Biochemist: The target is Gem-associated protein 7-like isoform X2 from Diaphorina citri, possibly a single domain: MDVDRTSSRSDEEIAAEMREKFLKTMSSLSGQPCTINMFERTVVTAEFQGTNSDLTEFYVRNLKTPIGTFHEHALLRVDDIVDIEI

The starting antibody Fv is: VH: EVQLVESGGGLVQPGGSLRLSCAASEIPILFHAMRWVRQAPGKGLEWVSDIKNSRYKSYADSVKGRFSISRDNSKNTMYLQMSDLRAEDTAVYYCARSSSRLRYAFDVWGQGTTVTVSS VL: DIQMTQSPASLSASVGDRVTISCQASQDISSELNWYQHKPGRAPKLLIFDATSLHTGVPSRFSGSGSGTHFTLTISSLQPEDIATYYCLQNYNDPSTFGGGTKVEIK

In silico complex, binder last:
Amino acid sequence: MDVDRTSSRSDEEIAAEMREKFLKTMSSLSGQPCTINMFERTVVTAEFQGTNSDLTEFYVRNLKTPIGTFHEHALLRVDDIVDIEI
Amino acid sequence: EVQLVESGGGLVQPGGSLRLSCAASEIPILFHAMRWVRQAPGKGLEWVSDIKNSRYKSYADSVKGRFSISRDNSKNTMYLQMSDLRAEDTAVYYCARSSSRLRYAFDVWGQGTTVTVSS
Amino acid sequence: DIQMTQSPASLSASVGDRVTISCQASQDISSELNWYQHKPGRAPKLLIFDATSLHTGVPSRFSGSGSGTHFTLTISSLQPEDIATYYCLQNYNDPSTFGGGTKVEIK
């Protein structure tokens, strides 16, 4: 049997690994179509692009609102969003 | 596939405190409403708390003022800070997420972490 | 708070039997009623959402019906793996509330 070398990892190493995985996940979603359920039952569609560094805003492209308004680029506040489906 | 993993349960004396964690994989928790549900021994499922974002949190009457829900989006982790614990808080605690695609049903659940409050 | 009354509290049936579980809401909740299966030592599992919609991967012997205040979960032909406790959950209003559960056993 192979000797499996396992070691205790520090909180700093675990945090770095989690941040790297988070960044990879966010990068993999860039360009994906999404449905965004906003505060007050407004549902919009867009292409997800990314987030700012403190994770308070989403960058999207080709935002379409229910009343037909179109925005080629938009910033959406995380606190105005109930749910994102990608 | 999406997984939720709870941790932080254990044995604690009445009046004590614990912090439960729920780590998510495969999707950012900031995309969804997140939930805590518990089951006391021999009892049914009981909703405990929700967080939709930093402004929208809710609690069962039985835990208001004692429990606090939060999340750290950069760690993709939700928390339940439990204080002034009582014997009736003894339960398996589950985290769950809901998504608008399923009309906000609780569709992904963790396996649970056990909290025992005993002298 | 919306109270959810579930009946029966327990039942015992043979393999192949049709099983029906009822859930009554204290007020009109439209179709915002979900059904869960819970086995000891396991995570709860979503079966039915929005009263009647079968969740992906759930066997077709499970079905849901009802709207307003009265809802049912039906297992058309009970199988050994269906031994579990079943819960309804309303998510029409905060707080979401569960029924008391129905324990299903094989005779």
């Amino acid at each position: 049997m192979d000797v499996d070398r396992t070691s205790s990892r520090s909180d700093e190493e675990i945090a770095a690994e989690m941040r790297e995985k988070f960044l990879k996940t966010m990068s993999s979603l860039s360009g994906q179509p999404c449905t965004i359920n906003m505060f007050e039952r407004t549902v919009v569609t867009a292409e997800f692009q990314g987030t700012n560094s403190d994770l308070t805003e989403f960058y999207v492209r080709n935002l379409k609102t229910p009343i037909g308004t179109f925005h080629e680029h938009a910033l959406l506040r995380v606190d105005d969003i109930v749910d994102i489906e990608i | 596939e999406v997984q939720l993993v709870e941790s932080g349960g254990g044995l604690v004396q009445p009046g004590g405190s614990l912090r439960l964690s729920c780590a998510a994989s495969e999707i950012p928790i900031l995309f969804h409403a997140m939930r805590w549900v518990r089951q006391a021994p021999g009892k049914g499922l009981e909703w405990v708390s929700d967080i939709k974002n930093s402004r929208y949190k809710s609690y069962a009457d039985s835990v208001k003022g004692r429990f606090s829900i939060s999340r750290d989006n950069s760690k993709n982790t939700m928390y339940l800070q439990m204080s002034d614990l009582r014997a009736e808080d003894t339960a398996v605690y589950y985290c769950a997420r809901s998504s608008s695609r399923l009309r906000y049903a609780f569709d992904v659940w963790g396996q649970g972490t056990t909290v025992t409050v005993s002298s | 708070d919306i109270q959810m009354t579930q009946s029966p509290a327990s039942l015992s049936a043979s393999v192949g039997d049709r099983v029906t579980i009822s859930c009554q809401a204290s007020q009109d909740i439209s179709s915002e009623l979900n059904w869960y299966q819970h086995k000891p030592g396991r995570a709860p599992k979503l079966l039915i959402f929005d009263a009647t919609s079968l969740h992906t991967g759930v066997p077709s012997r499970f079905s849901g019906s009802g709207s307003g205040t009265h809802f049912t979960l039906t297992i058309s032909s009970l199988q050994p793996e269906d031994i579990a406790t079943y819960y309804c959950l309303q998510n029409y209003n905060d707080p979401s509330t569960f029924g008391g559960g129905t324990k299903v056993e094989i005779k």

Structural biologist: All structures and outcomes here come from computation, not from experiment.

Biochemist: Numbering each chain sequentially, with H: for heavy, L: for light and no prefix for the target, what does H:S99R do?

Structural biologist: The serine, in CDR-H3, hydrogen-bonds to E85. Arginine is predicted to boost binding and enters the working design. It lies against E85 and forms a salt bridge, so charge pairing probably explains the gain.

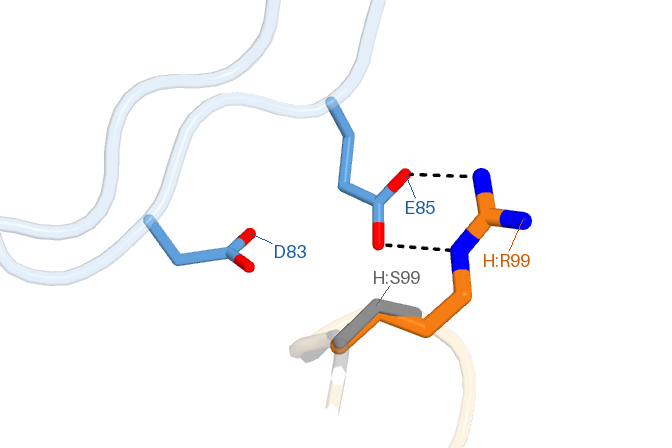
H:S99R near D83 and E85, with the old side chain gray, the new one orange and target residues blue. Each close-up shows one of several predicted models, with close polar atoms joined by dashes; a bond that most other predictions lack is treated as absent in the text.

Biochemist: What about H:L30F with H:N53Q?

Structural biologist: H:L30 in CDR-H1 touches F22 and F58, while H:N53 in CDR-H2 hydrogen-bonds to the backbone of D79 and I81. The variant is far less likely to bind, by the model. The phenylalanine reaches additional residues, but glutamine shifts toward F58 and V82, abandoning asparagine's bonds. That loss may be responsible, though this step cannot separate the mutations.

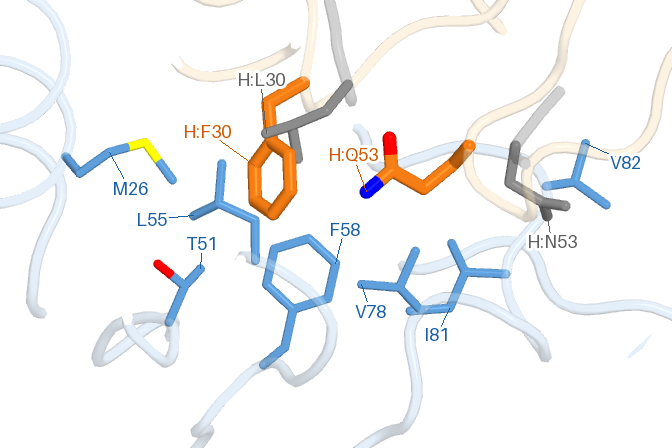
H:L30F and H:N53Q with M26, T51, L55, F58, V78, I81 and V82.

Biochemist: And H:S98G?

Structural biologist: This CDR-H3 serine only grazes D83. Replacing it is predicted to diminish binding. Glycine grazes D83 too, but CDR-H2 loses some contact with D79. Perhaps serine helps hold the loops in shape.

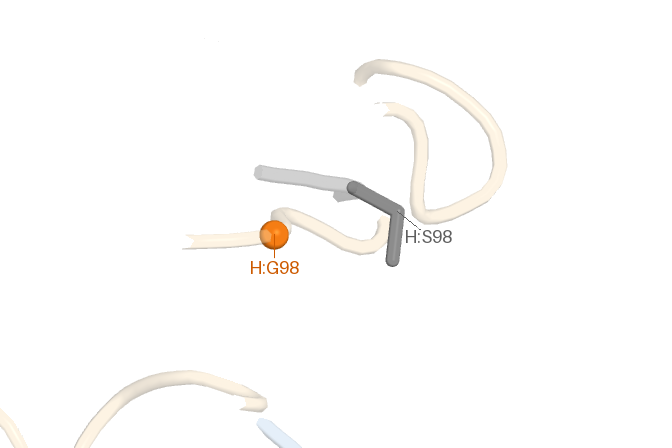
H:S98G, with no target residue near enough to draw.

Biochemist: How does H:N53F fare?

Structural biologist: It removes the asparagine bonded to the D79 and I81 backbone, and binding is predicted to diminish sharply. The ring meets F58, V78, I81 and I84, while H:P28 and H:L30 lose hydrophobic contacts. I infer that bulk here both sacrifices well-placed hydrogen bonds and displaces CDR-H1.

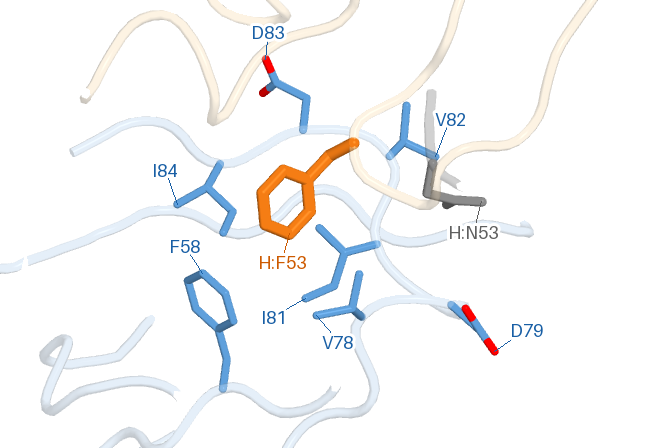
H:N53F among F58, V78, D79 and I81 through I84.

Biochemist: Suppose we combine H:S54G and H:Y104H?

Structural biologist: H:S54 in CDR-H2 hydrogen-bonds to D79, and H:Y104 in CDR-H3 rests on V82 and D83. By the model, binding becomes much less likely. Glycine hardly reaches D79, histidine has no stable contact, and the bond from H:H32 to D83 disappears. Either mutation could be loosening the hold on this acidic stretch.

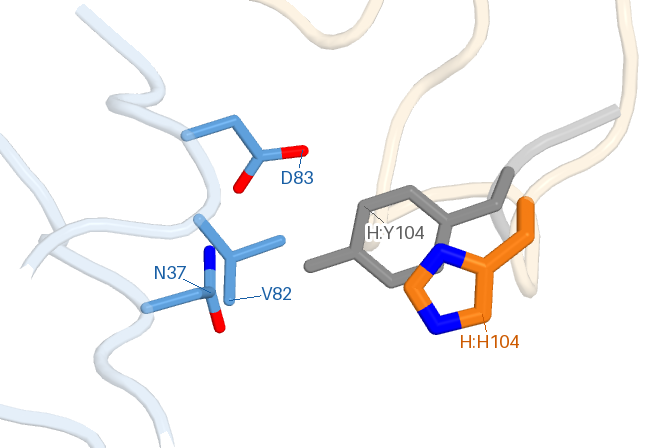
H:Y104H beside N37, V82 and D83.

Biochemist: What happens with H:P28V and H:A33P?

Structural biologist: Both are in CDR-H1, where H:P28 contacts F22, T25 and M26, and H:A33 just brushes V82. The pair is predicted to boost binding, so both join the working design. Valine keeps only M26, but the new proline settles against V82, and H:L30 trades F22 for V78. Closer packing or a stiffer loop may help, though neither mutation can be credited alone.

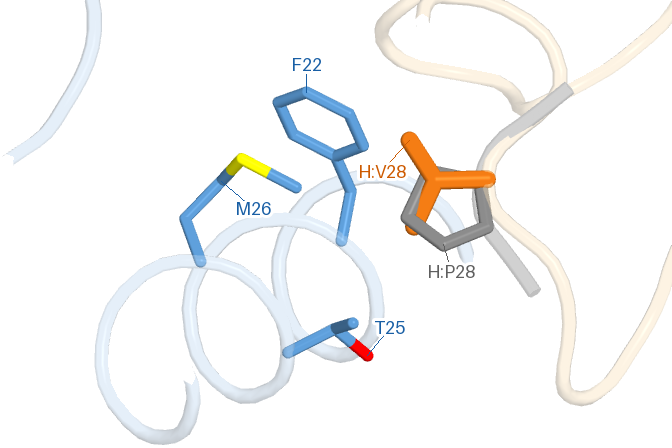
H:P28V beside F22, T25 and M26.

Biochemist: And H:F31I together with H:R101K?

Structural biologist: H:F31 in CDR-H1 nestles among M26, L29, F48, F58, I84 and I86, while H:R101 in CDR-H3 forms a salt bridge with E85. This version is less likely to bind, by the model. Isoleucine retains only I84, including their backbone hydrogen bond, and lysine touches E85 without the bridge. An underfilled hydrophobic pocket is a plausible cause, although lysine may contribute.

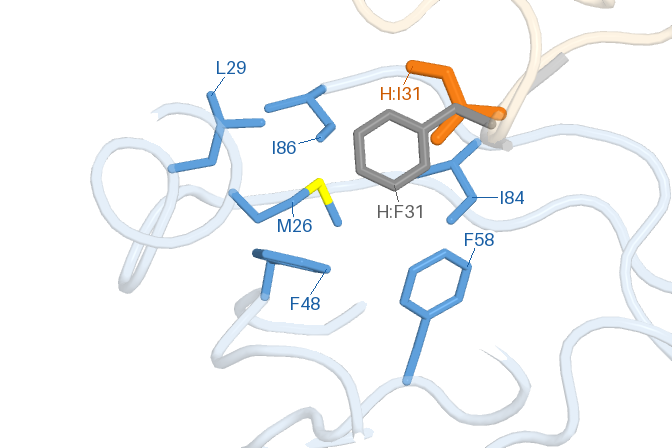
H:F31I among M26, L29, F48, F58, I84 and I86.

Biochemist: What does L:S31N do?

Structural biologist: That CDR-L1 serine makes no lasting contact with the target. Predicted binding is essentially unchanged, and the working design keeps serine. Asparagine makes none either, presumably because the position lies outside the interface.

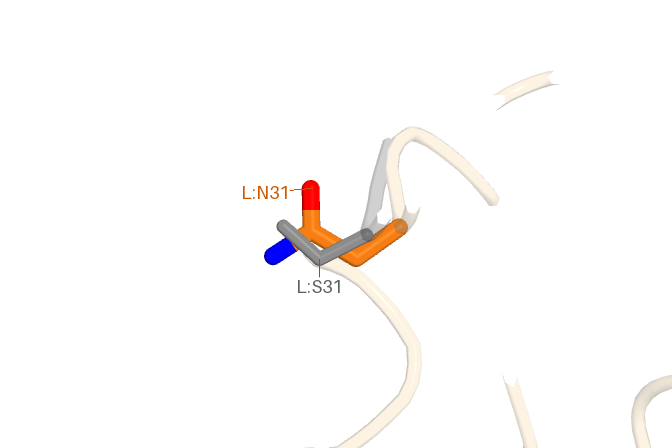
L:S31N, with no target residue within drawing range.

Biochemist: How about H:Y56R plus H:S98A?

Structural biologist: H:Y56 in CDR-H2 leans on F39, and H:S98 skims D83. Together the mutations are predicted to diminish binding. Both replacements keep the same partners, so the contacts don't explain the result.

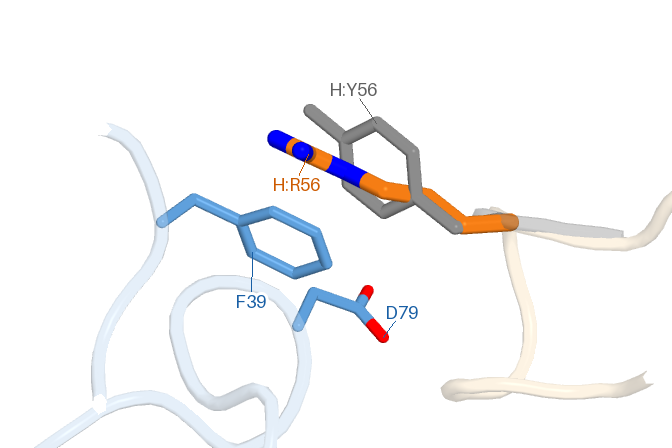
H:Y56R near F39 and D79.

Biochemist: And H:L30F by itself?

Structural biologist: The leucine now touches F58 and V78. With phenylalanine the antibody is more likely to bind, by the model, and this becomes the working design. The ring keeps both partners and adds F22, T51 and L55, apparently covering this largely hydrophobic surface more fully. That points to H:N53Q as the problem in the earlier pair, although the background has changed.

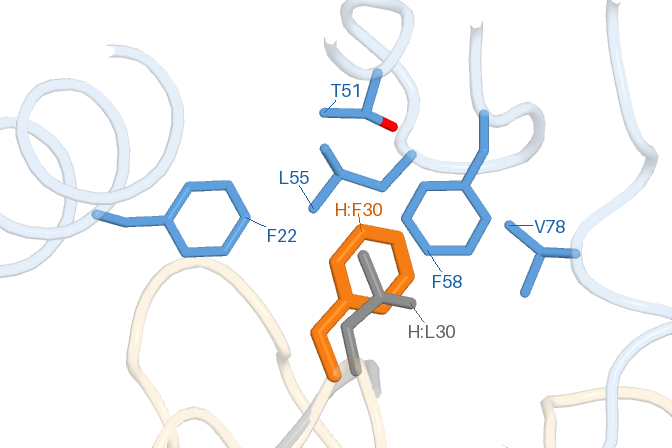
H:L30F with F22, T51, L55, F58 and V78.

Biochemist: What comes of H:F31S with H:N53R?

Structural biologist: H:F31 fills its pocket, and H:N53 now bonds to the backbone of V78, D79 and I81. Binding is predicted to diminish greatly. The model cannot place this variant reliably, so its contacts are unknown. Serine is probably too small and polar for the pocket, and arginine may be too long for asparagine's niche.

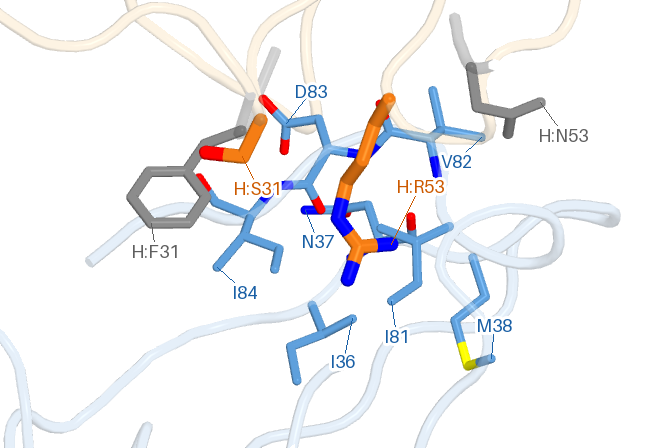
H:F31S and H:N53R laid onto the working design's pose, near I36 through M38 and I81 through I84.

Biochemist: What about H:Y56W?

Structural biologist: The tyrosine sits against F39. The variant is about as likely to bind, by the model, so tyrosine stays. Tryptophan keeps F39 and adds a hydrogen bond to the D79 backbone, which may merely replace one with water.

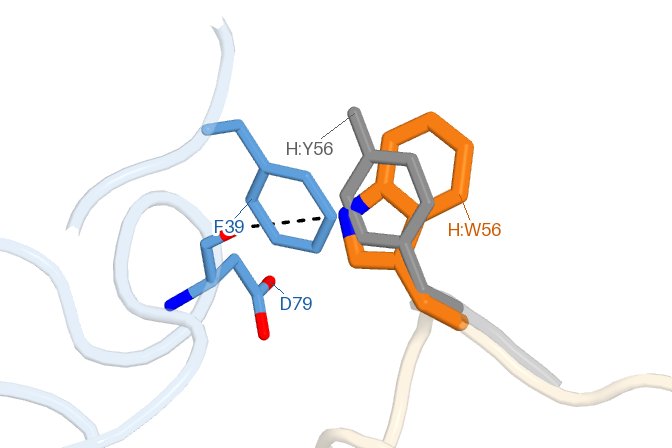
H:Y56W beside F39 and D79.

Biochemist: And pairing H:F31L with H:N53F?

Structural biologist: These again replace the pocket-filling ring and the backbone-bonding asparagine. The model makes this variant much less likely to bind. Leucine holds only I84, while H:F53 contacts F58, V78, I81 and I84, and H:F30 loses T51, L55 and F58. As with H:N53F alone, the new ring seems to compete with CDR-H1 for the same surface.

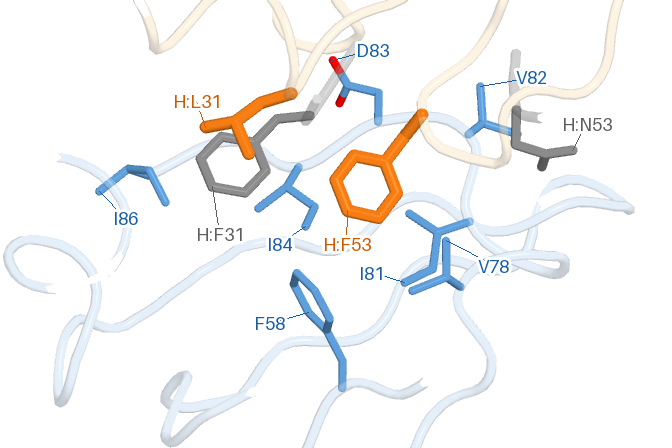
H:F31L and H:N53F with F58, V78, I81 through I84, and I86.

Biochemist: How do H:N53Y and H:S100Y fare together?

Structural biologist: H:N53 has its bonds to the target backbone, and H:S100 in CDR-H3 hydrogen-bonds to N37, D83 and E85. This step is predicted to diminish binding severely. H:Y53 lies against F39, D79 and V82, while H:Y100 keeps its backbone bonds but loses those of the serine side chain. Aromatic packing seems a poor substitute for short polar links, though each mutation's share is unclear.

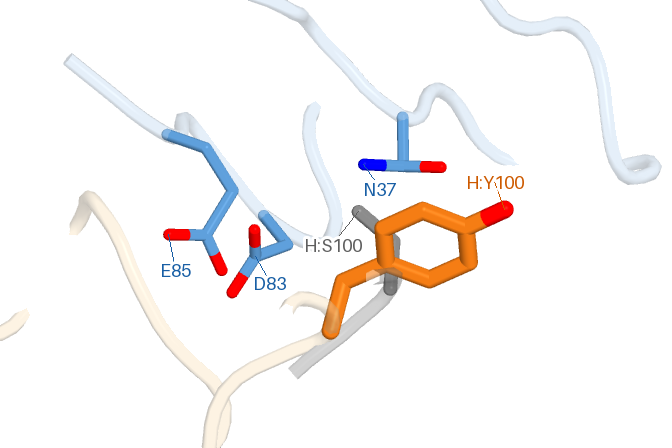
H:S100Y near N37, D83 and E85.

Biochemist: What of H:F30N with H:R101Q?

Structural biologist: H:F30 spans F22, T51, L55, F58 and V78, and H:R101 now meets E85 through packing and a backbone bond. Binding is less likely, by the model. Glutamine preserves those E85 contacts, whereas asparagine offers only a hydrogen bond to the L55 backbone. Lost hydrophobic cover is therefore the likelier cause.

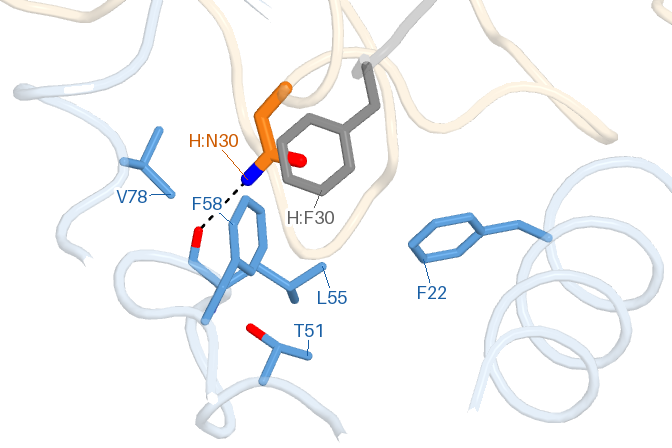
H:F30N among F22, T51, L55, F58 and V78.

Biochemist: And H:Y104G?

Structural biologist: The tyrosine covers V82 and D83. Removing its side chain is predicted to diminish binding steeply. Glycine has no persistent contact, H:H32 and H:N53 lose their respective bonds to D83 and I81, and H:R99 no longer packs against E85. The tyrosine probably braces its neighbours, which also fits the earlier histidine variant.

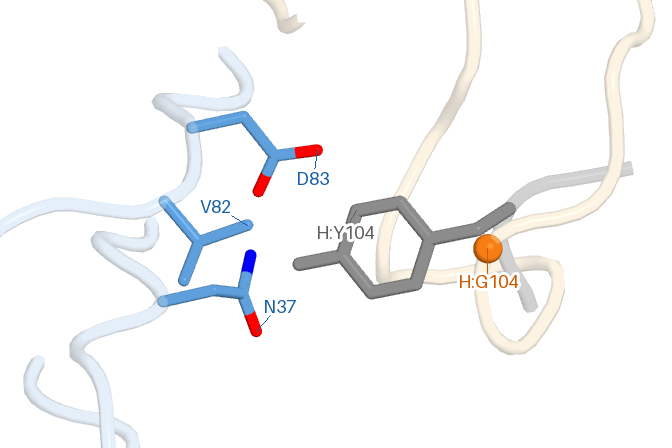
H:Y104G beside N37, V82 and D83.

Biochemist: What does H:Y56R do alone?

Structural biologist: The tyrosine's partner is still F39. Predicted binding stays about level, and the mutation is not kept. Arginine also rests on F39, although H:S54 loses its bond to D79. This tolerance suggests that H:S98A caused the earlier pair's decline, albeit in a different background.

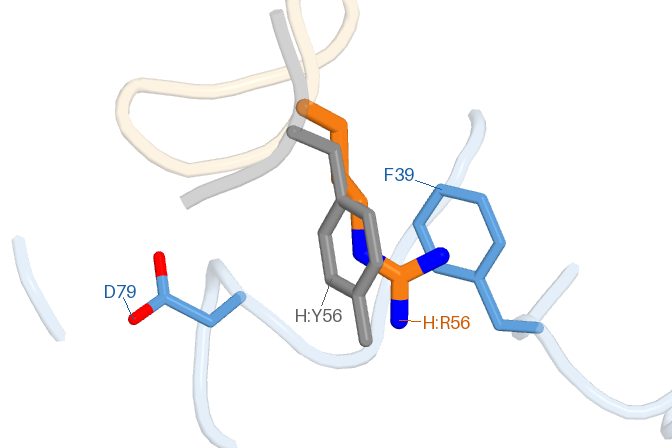
H:Y56R with F39 and D79.

Biochemist: Which design comes out best overall?

Structural biologist: The one carrying H:P28V, H:L30F, H:A33P and H:S99R, which is far more likely to bind than the start, by the model. Its sequence is: VH: EVQLVESGGGLVQPGGSLRLSCAASEIVIFFHPMRWVRQAPGKGLEWVSDIKNSRYKSYADSVKGRFSISRDNSKNTMYLQMSDLRAEDTAVYYCARSRSRLRYAFDVWGQGTTVTVSS VL: DIQMTQSPASLSASVGDRVTISCQASQDISSELNWYQHKPGRAPKLLIFDATSLHTGVPSRFSGSGSGTHFTLTISSLQPEDIATYYCLQNYNDPSTFGGGTKVEIK

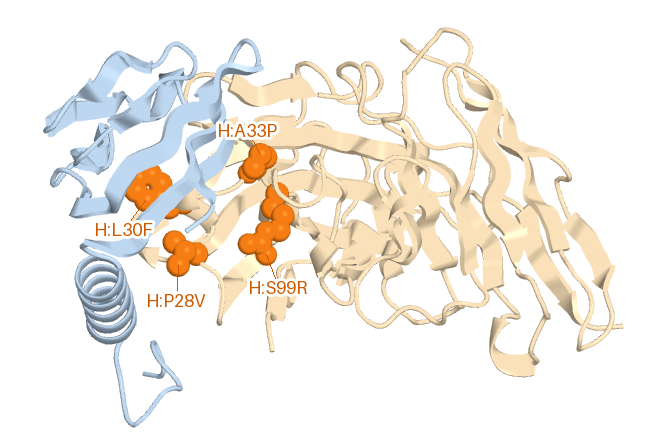
The whole final complex, with the target pale blue, the binder pale orange and the mutated side chains as orange spheres.

Biochemist: So what does this target want from a binder?

Structural biologist: The predictions favor a heavy-chain interface with phenylalanines at H:30 and H:31 covering the hydrophobic region around F58. They favor small polar side chains for close hydrogen bonding: H:N53 against the backbone of V78, D79 and I81, and probably H:S100 against N37, D83 and E85. E85 suits a positive partner at H:99, while V82 and D83 suit the ring of H:Y104, with H:P33 alongside, though that proline is assessed only together with H:V28.

H:56 tolerates tyrosine, tryptophan or arginine against F39. The predictions argue against enlarging H:53, stripping H:104 or replacing H:S98 and, on the weaker evidence of paired mutations, against shrinking H:31 or making H:30 polar.